# Side-chain replacements in a nanobody against a Burkholderiales transcriptional regulator

The starting design is a 119-residue nanobody that sits against a mostly helical surface of a transcriptional regulator from Burkholderiales.

Target sequence: MAKPHDLHLFDWNKMIDSFHKESDRGAAVLVGGFVENYLGVYLQSLVVDLKVAEDLFQAVGPLSSFNQRIAVARAFGFISKGDYDDLNLIRRIRNHFAHHPLEASFSASPVAQLATRLSEQKTASESHLNSLEERNKLAYLYSCAQLCGRLHLRMEKREKAAEETRR

Starting nanobody: QVQLVESGGGLVQAGGSLRLSCGASGTDVFFVTMGWYRQASGKQRELVASIVGSDSTKYADSVKGRFTISRDNAKNTVYLQMNSLKPEDTAVYYCKATALVGLRLEKYWGQGTQVTVSS

Modelled complex:
């Protein structure tokens, strides 16, 4: 098996390749789901007792949902306040698209208002894509990718520290 | 098509400083991670520093406290400030980026810039 961090970069593209056509709903739900899963992987990388940890992530366990993962990660300081805010916005946007399959869009309430608060909104606004829908979609995608990148970096730093302690 | 171009390498005396720059070009590209690797003659390429976003950084132990990675999102550029240079820092320095192109994550490498630190 490749290292977990390598598999996660690989899994992003495998997720994208396994999908047929990318609608706004598809992108929002699938990319948001990837972030939920990656946060789960990050939390698992922090556990000491792997057998006990499996029960945490099972259905109805305390880390079985996106909201629970975000809350625990922030409460124990495993993610920054900025990450926490972005993750909650991502969760709410993903959930809205999931529950309103015919009506949700990045240009409509409530998604548009949530997207204006994402950390990468400024970057998306500078992309020269001038529609509100495209800017908000990019803000969502960029924020998701940056979050995965930050979690990836933290896992790498932790892995390196653990190796040095064993030496 | 994304291209990474390094600059700022050269010859410097031990104890001196250099600032490497890596400019990135491309349409509809969002850079998730950027970083610097180096390869000394006869050695494997090794990570020197990486950055995610504006301030999430990682450094090799051999350069901590001497090198600083930073990023200018407005110029789409990453920098490596190298201080207190030592002969063992002599290497070809490569810029690396992971970027979103559409929805896919793609990896890019620059062609490298030589840094030579003389005693």
């Amino acid at each position: 098996m490749a290292k977990p961090h390598d598999l996660h970069l690989f899994d992003w593209n495998k997720m994208i390749d396994s999908f047929h056509k990318e609608s706004d709903r598809g992108a929002a739900v699938l990319v948001g789901g990837f972030v939920e899963n990656y946060l789960g992987v990050y939390l698992q990388s922090l556990v000491v007792d792997l057998k006990v940890a499996e029960d945490l992530f099972q259905a109805v366990g305390p880390l079985s949902s996106f909201n629970q993962r975000i809350a625990v990660a922030r409460a124990f300081g495993f993610i920054s306040k900025g990450d926490y805010d972005d993750l909650n916005l991502i969760r709410r946007i993903r959930n809205h698209f999931a529950h309103h399959p015919l009506e949700a869009s990045f240009s409509a309430s409530p998604v548009a208002q949530l997207a204006t608060r994402l950390s990468e909104q400024k970057t998306a606004s500078e992309s020269h894509l001038n529609s509100l829908e495209e800017r908000n979609k990019l803000a969502y995608l960029y924020s998701c990718a940056q979050l995965c990148g930050r979690l990836h970096l933290r896992m790498e730093k932790r892995e390196k520290a653990a190796e040095e302690t064993r030496r | 098509q994304v291209q990474l171009v390094e600059s700022g390498g050269g010859l410097v005396q031990a104890g001196g400083s250099l600032r490497l720059s890596c400019g990135a070009s491309g349409t509809d590209v969002f850079f998730v991670t950027m970083g610097w690797y180096r390869q000394a003659s006869g050695k494997q390429r090794e990570l020197v520093a990486s950055i995610v976003g504006s301030d999430s950084t990682k450094y090799a132990d051999s350069v901590k406290g001497r090198f600083t990675i930073s990023r200018d999102n407005a110029k789409n550029t990453v920098y490596l400030q190298m201080n207190s240079l030592k002969p063992e820092d002599t290497a070809v320095y490569y810029c690396k980026a992971t970027a979103l192109v559409g929805l896919r994550l793609e990896k890019y490498w620059g062609q490298g810039t030589q840094v030579t630190v003389s005693s």

Numbering runs sequentially along each chain, with no antibody scheme. All structures and binding outcomes here are computed, not measured.

The binder's CDR3 lies against target Trp12, Asn13, Ile16 and Asp17 and reaches across to Leu141 and Tyr142. CDR1 covers the area around Tyr142 and Gln146, and CDR2 follows the helical stretch from Gln146 to Lys157. Each variant is compared with the template, meaning the best design so far.

## Arg104 to Ser

Arg104 to Ser, compared with the template, is predicted to reduce affinity sharply. In CDR3, Arg104 rests against target Asn13 and forms a salt bridge with Asp17. The variant has no reliable pose, plausibly because serine has neither the reach nor the charge for that pairing.

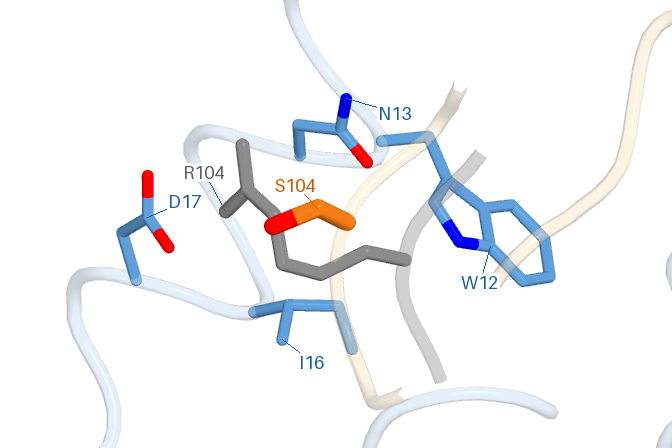
Arg104 to Ser overlaid on the template's pose near Asn13 and Asp17, with the old side chain gray, the new one orange and target residues blue. Dashes in these pictures mark polar contacts in a single prediction; a bond that most other predictions lack is treated as absent in the text.

## Val52 to Leu

With Val52 to Leu, the binder is expected to hold the target far less avidly. Val52 in CDR2 sits against target Gly149 and Arg150, and the variant cannot be placed with confidence. Glycine lets a neighbor come close to the helix backbone, so leucine's extra length may not fit.

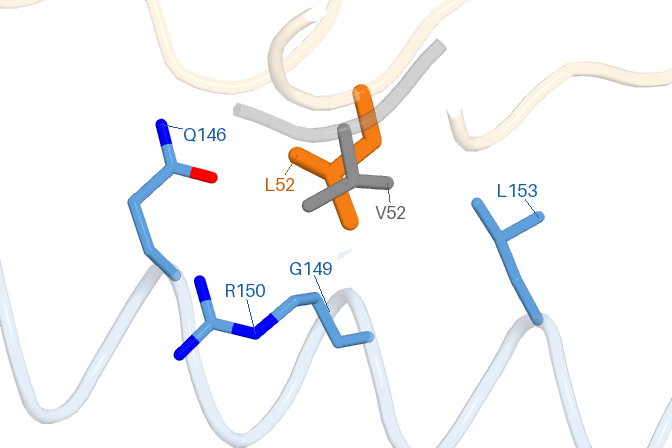
Val52 to Leu beside target Gln146, Gly149, Arg150 and Leu153.

## Phe30 to Asn

Relative to the template, Phe30 to Asn is predicted to bind worse. The CDR1 ring lies against target Glu120, Thr123, Tyr142 and Gln146. No dependable pose emerges with asparagine, which is probably too small and polar to cover that patch.

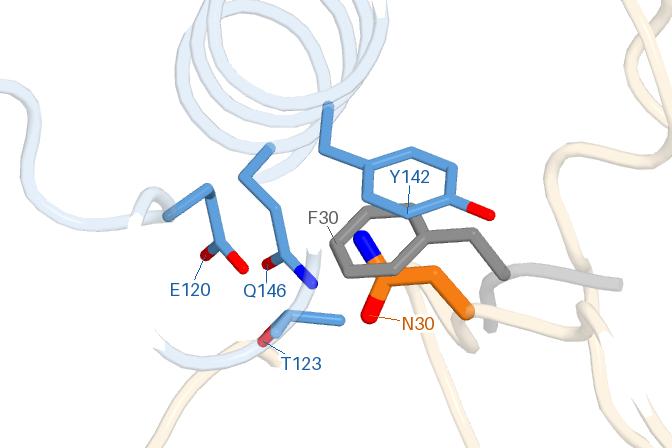
Phe30 to Asn among target Glu120, Thr123, Tyr142 and Gln146.

## Leu105 to Met

Think of Leu105 to Met as a predicted upgrade to binding. Leu105 in CDR3 touches target Trp12, and a backbone hydrogen bond links it to Asn13. Methionine keeps both and also reaches Leu9 and Phe10, as might suit a flexible, unbranched chain on a hydrophobic surface. The pose shifts, bringing binder Thr98 and Lys107 onto Phe10 too. Met105 joins the template.

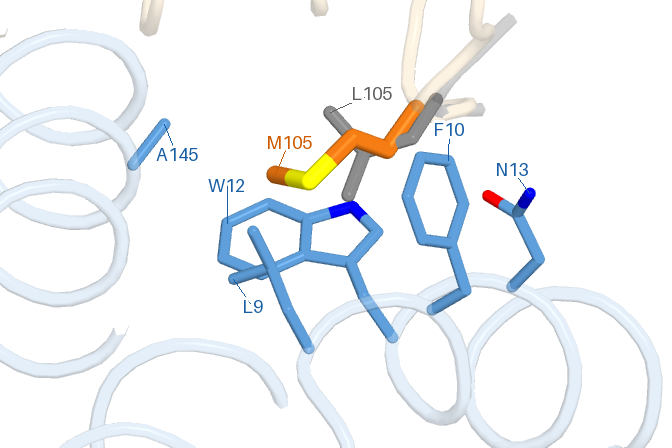
Leu105 to Met with target Leu9, Phe10, Trp12 and Asn13.

## Leu103 to Phe

Carrying Leu103 to Phe, the binder is modelled as much weaker than the template. Leu103 in CDR3 contacts target Ile16 and Leu141 and makes a backbone hydrogen bond to Trp12. The variant yields no trustworthy pose, so there are no new contacts to explain the loss.

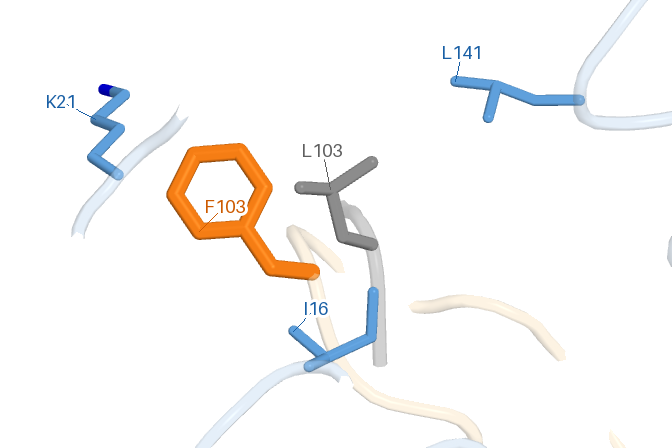
Leu103 to Phe overlaid on the template's pose near target Ile16, Lys21 and Leu141.

## Arg104 to Lys

Arg104 to Lys is predicted to cut affinity severely, and the variant finds no convincing pose. Lysine keeps the positive charge, so charge alone appears insufficient. Arginine's longer reach and flat guanidinium group, which can offer paired hydrogen bonds to a carboxylate, may be what target Asp17 needs.

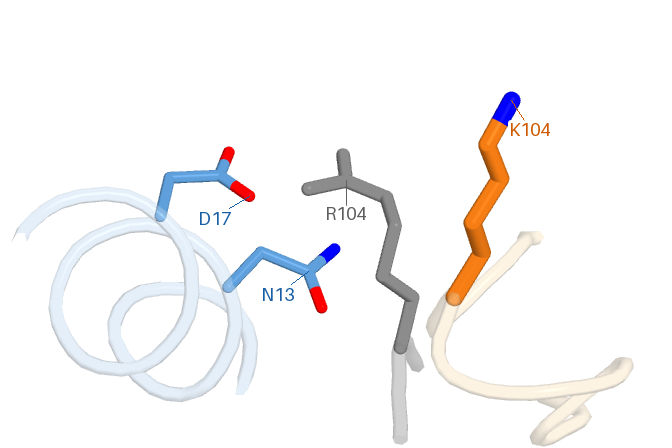
Arg104 to Lys overlaid on the template's pose beside target Asn13 and Asp17.

## Leu100 to Tyr

With Leu100 to Tyr, the binder is expected to bind much less avidly. In this template, CDR3's Leu100 nestles against target Trp12 and Ala145. The variant's placement is uncertain, and either the rigid ring or its polar hydroxyl could be unwelcome in that nonpolar spot.

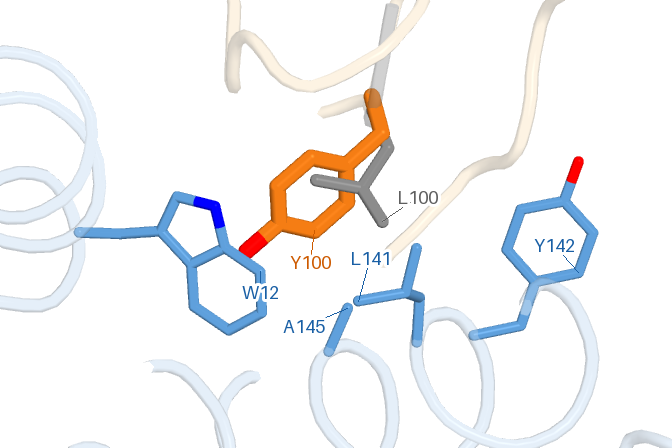
Leu100 to Tyr among target Trp12, Leu141, Tyr142 and Ala145.

## Asp28 to Tyr

Relative to the template, Asp28 to Tyr is predicted to bind about the same. Asp28 in CDR1 only grazes target His128, and tyrosine merely brushes Thr123 and Tyr142, which suggests a peripheral position. Elsewhere, binder Asp61 gains a salt bridge with target Lys160 and binder Met105 meets Ala145, without evident benefit. The template keeps Asp28.

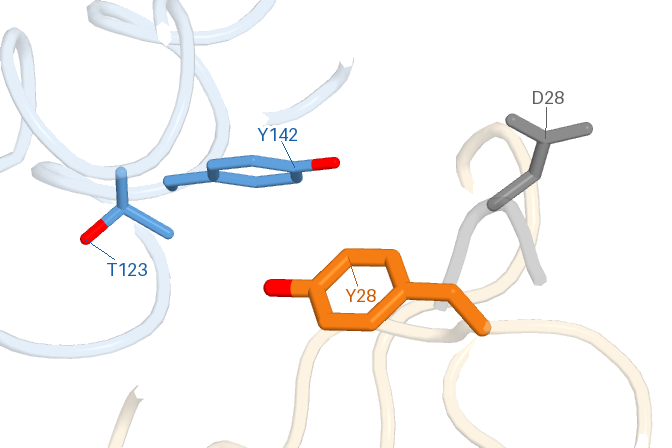
Asp28 to Tyr near target Thr123 and Tyr142, with the earlier binder overlaid on the new pose.

## Lys58 to Glu

Think of Lys58 to Glu as a predicted downgrade. Lys58 in CDR2 lies along target Leu153 and Lys157 and hydrogen bonds to the backbone of Glu156. Glutamate trades these for a salt bridge with Lys157, while binder Val32 gains a backbone hydrogen bond to Gln146. The new bonds apparently do not repay the lost packing, and a negative charge near Glu156 may add a cost.

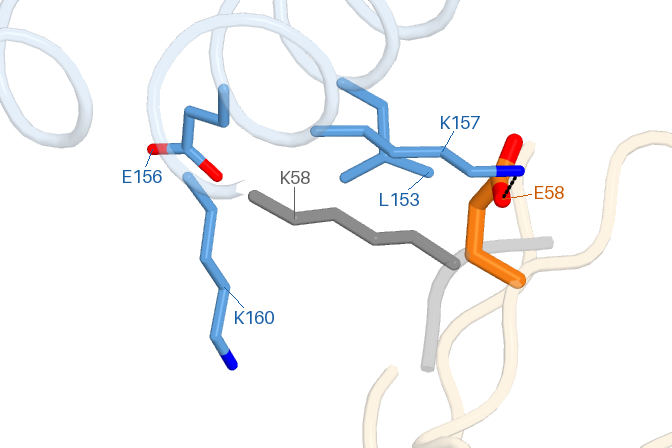
Lys58 to Glu with target Leu153, Glu156, Lys157 and Lys160.

## Arg104 to Asn

Carrying Arg104 to Asn, the binder is computed to be far weaker than the template, with no settled pose. Asparagine can donate hydrogen bonds, but it is short and neutral, and presumably cannot replace arginine's packing on target Asn13 or its salt bridge with Asp17.

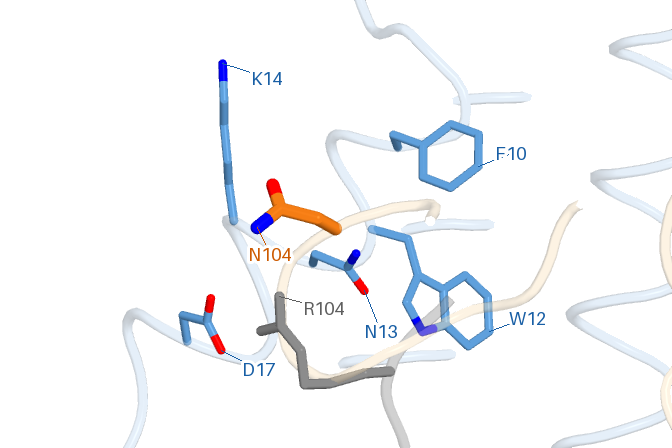
Arg104 to Asn overlaid on the template's pose near target Trp12, Asn13 and Asp17.

## Val52 to His

Val52 to His is predicted to lower affinity steeply. In this template, valine is surrounded by target Gln146, Gly149, Arg150 and Leu153. Histidine, like leucine, leaves the pose unresolved. Since one is polar and the other nonpolar, size or shape is the likelier shared problem.

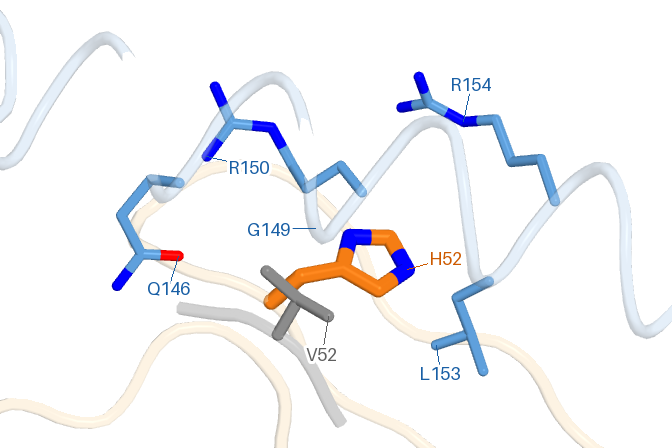
Val52 to His among target Gln146, Gly149, Arg150 and Leu153.

## Phe30 to Trp

With Phe30 to Trp, the binder is expected to bind far less avidly. Tryptophan still touches target Thr123 and Tyr142 and adds a hydrogen bond to Tyr142, but the pose moves and phenylalanine's contacts with Glu120 and Gln146 disappear. Together with the asparagine variant, this suggests a site sized for a phenyl ring.

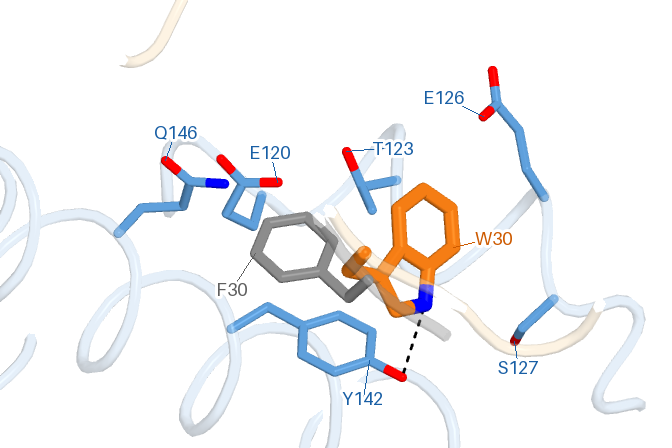
Phe30 to Trp with target Glu120, Thr123, Tyr142 and Gln146.

## Leu100 to Phe

Relative to the template, Leu100 to Phe is predicted to bind much worse, and it gives no credible pose. Phenylalanine lacks tyrosine's hydroxyl, so that group cannot be the whole problem. The space leucine fills against target Trp12 and Ala145 seems unsuited to an aromatic ring.

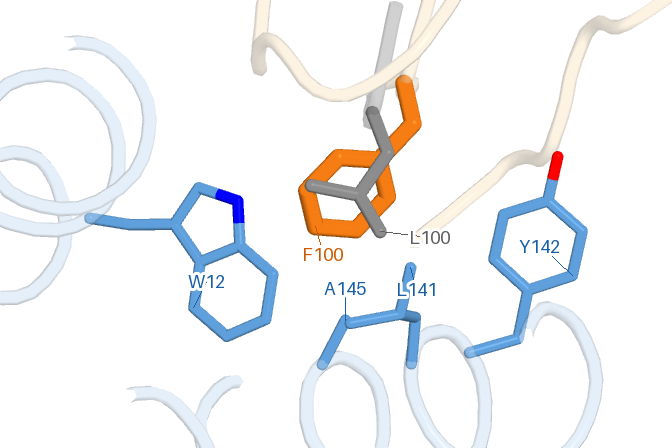
Leu100 to Phe among target Trp12, Leu141, Tyr142 and Ala145.

## Ser56 to Thr

Think of Ser56 to Thr as an expected upgrade to binding. Ser56 in CDR2 touches target Arg150, while threonine touches both Arg150 and Leu153. Its added methyl group plausibly supplies nonpolar packing with little extra bulk. Binder Val32 also picks up contact with Gln146. Thr56 is carried forward alongside Met105.

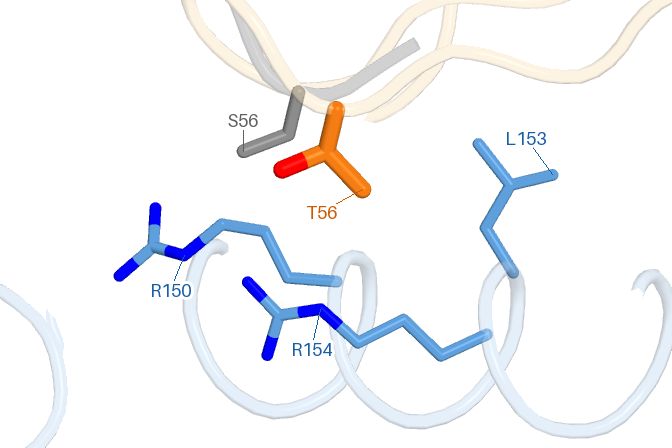
Ser56 to Thr beside target Arg150, Leu153 and Arg154.

## Leu103 to Phe, with Thr56 present

Carrying Leu103 to Phe, the binder is now predicted to be stronger than the template. Leucine here has the backbone hydrogen bond to target Trp12 and packs against Ile16. Phenylalanine retains both and extends to Lys21, Lys137 and Leu141, and binder Leu100 regains Leu141. The ring may benefit from the hydrocarbon stems of those lysines.

The same replacement fared very badly earlier, when the only sequence difference was Ser56, over in CDR2. The contacts do not explain the reversal. Phe103 enters the template.

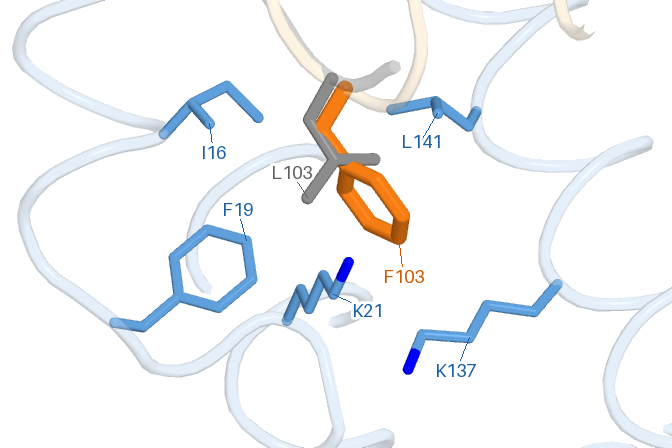
Leu103 to Phe with target Ile16, Lys21, Lys137 and Leu141.

## Arg104 to Thr

Arg104 to Thr is predicted to reduce affinity greatly, again without a reliable pose. Short, neutral threonine is unlikely to span target Asn13 and reach Asp17. Even the updated template appears to depend on this arginine.

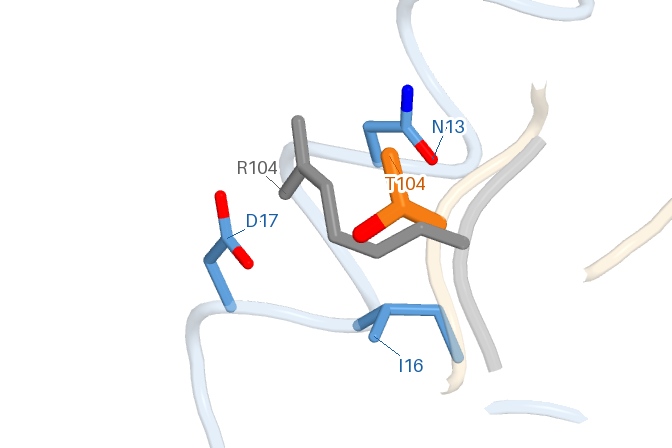
Arg104 to Thr overlaid on the template's pose near target Asn13, Ile16 and Asp17.

## Thr56 to Gln

With Thr56 to Gln, the binder is expected to hold on far less avidly. Glutamine stays against target Arg150 and adds packing and a hydrogen bond with Arg154, but it loses Leu153 and the pose shifts. Compact packing against Leu153 seems worth more here than a longer polar reach.

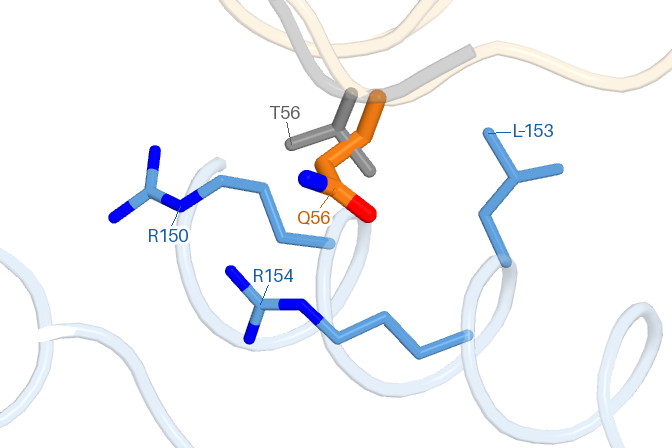
Thr56 to Gln beside target Arg150, Leu153 and Arg154.

## Ser50 to Thr

Relative to the template, Ser50 to Thr is predicted to bind far worse. Both side chains touch target Leu153 from CDR2, while over in CDR3 binder Leu100 loses Leu141. The extra methyl may nudge the binder out of register, though so small a contact change hardly explains so large a drop.

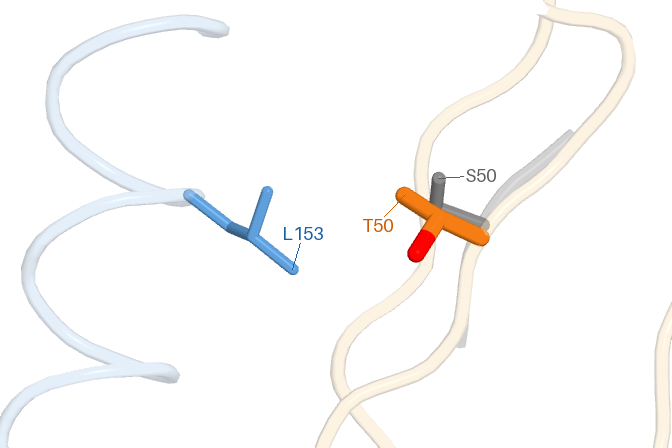
Ser50 to Thr against target Leu153.

## What this target wants from a binder

The best design combines Leu105 to Met, Ser56 to Thr and Leu103 to Phe. It has a confidently modelled interface and is predicted to bind far better than the starting design.

Final nanobody: QVQLVESGGGLVQAGGSLRLSCGASGTDVFFVTMGWYRQASGKQRELVASIVGSDTTKYADSVKGRFTISRDNAKNTVYLQMNSLKPEDTAVYYCKATALVGFRMEKYWGQGTQVTVSS

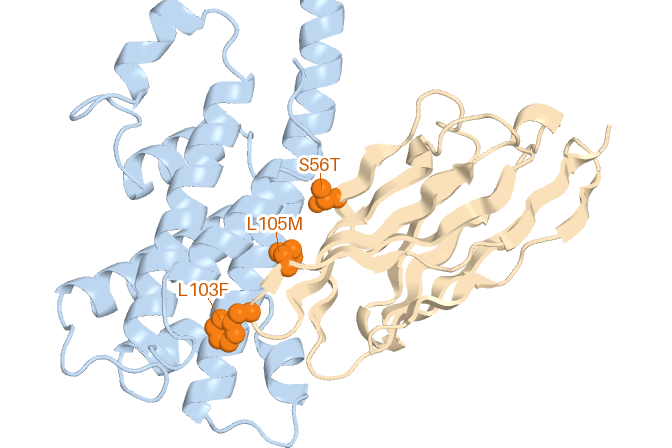
The final complex, with the target pale blue, the binder pale orange and the side chains that differ from the start as orange spheres.

In CDR3, the predictions favor Arg104 paired with target Asp17, flanked by hydrophobic side chains. Leu100 fits against target Trp12, Leu141, Tyr142 and Ala145, and flexible Met105 lies on Leu9 and Trp12. Phe103 covers Ile16 and Leu141, although it is favored only in the template containing Thr56.

Along the target's Tyr142 to Lys157 stretch, they favor a phenyl ring at binder position 30, small side chains at Ser50, Val52 and Thr56, and Lys58 beside target Glu156. Binder position 28 appears to matter little.

They disfavor replacing Arg104, even with lysine, as well as aromatic rings at 100, extra bulk at 30, 50 or 52, asparagine at 30, glutamine at 56 and glutamate at 58. The modelled gains come from modest extensions of nonpolar contact, while a new hydrogen bond or salt bridge does not make up for lost packing in these variants.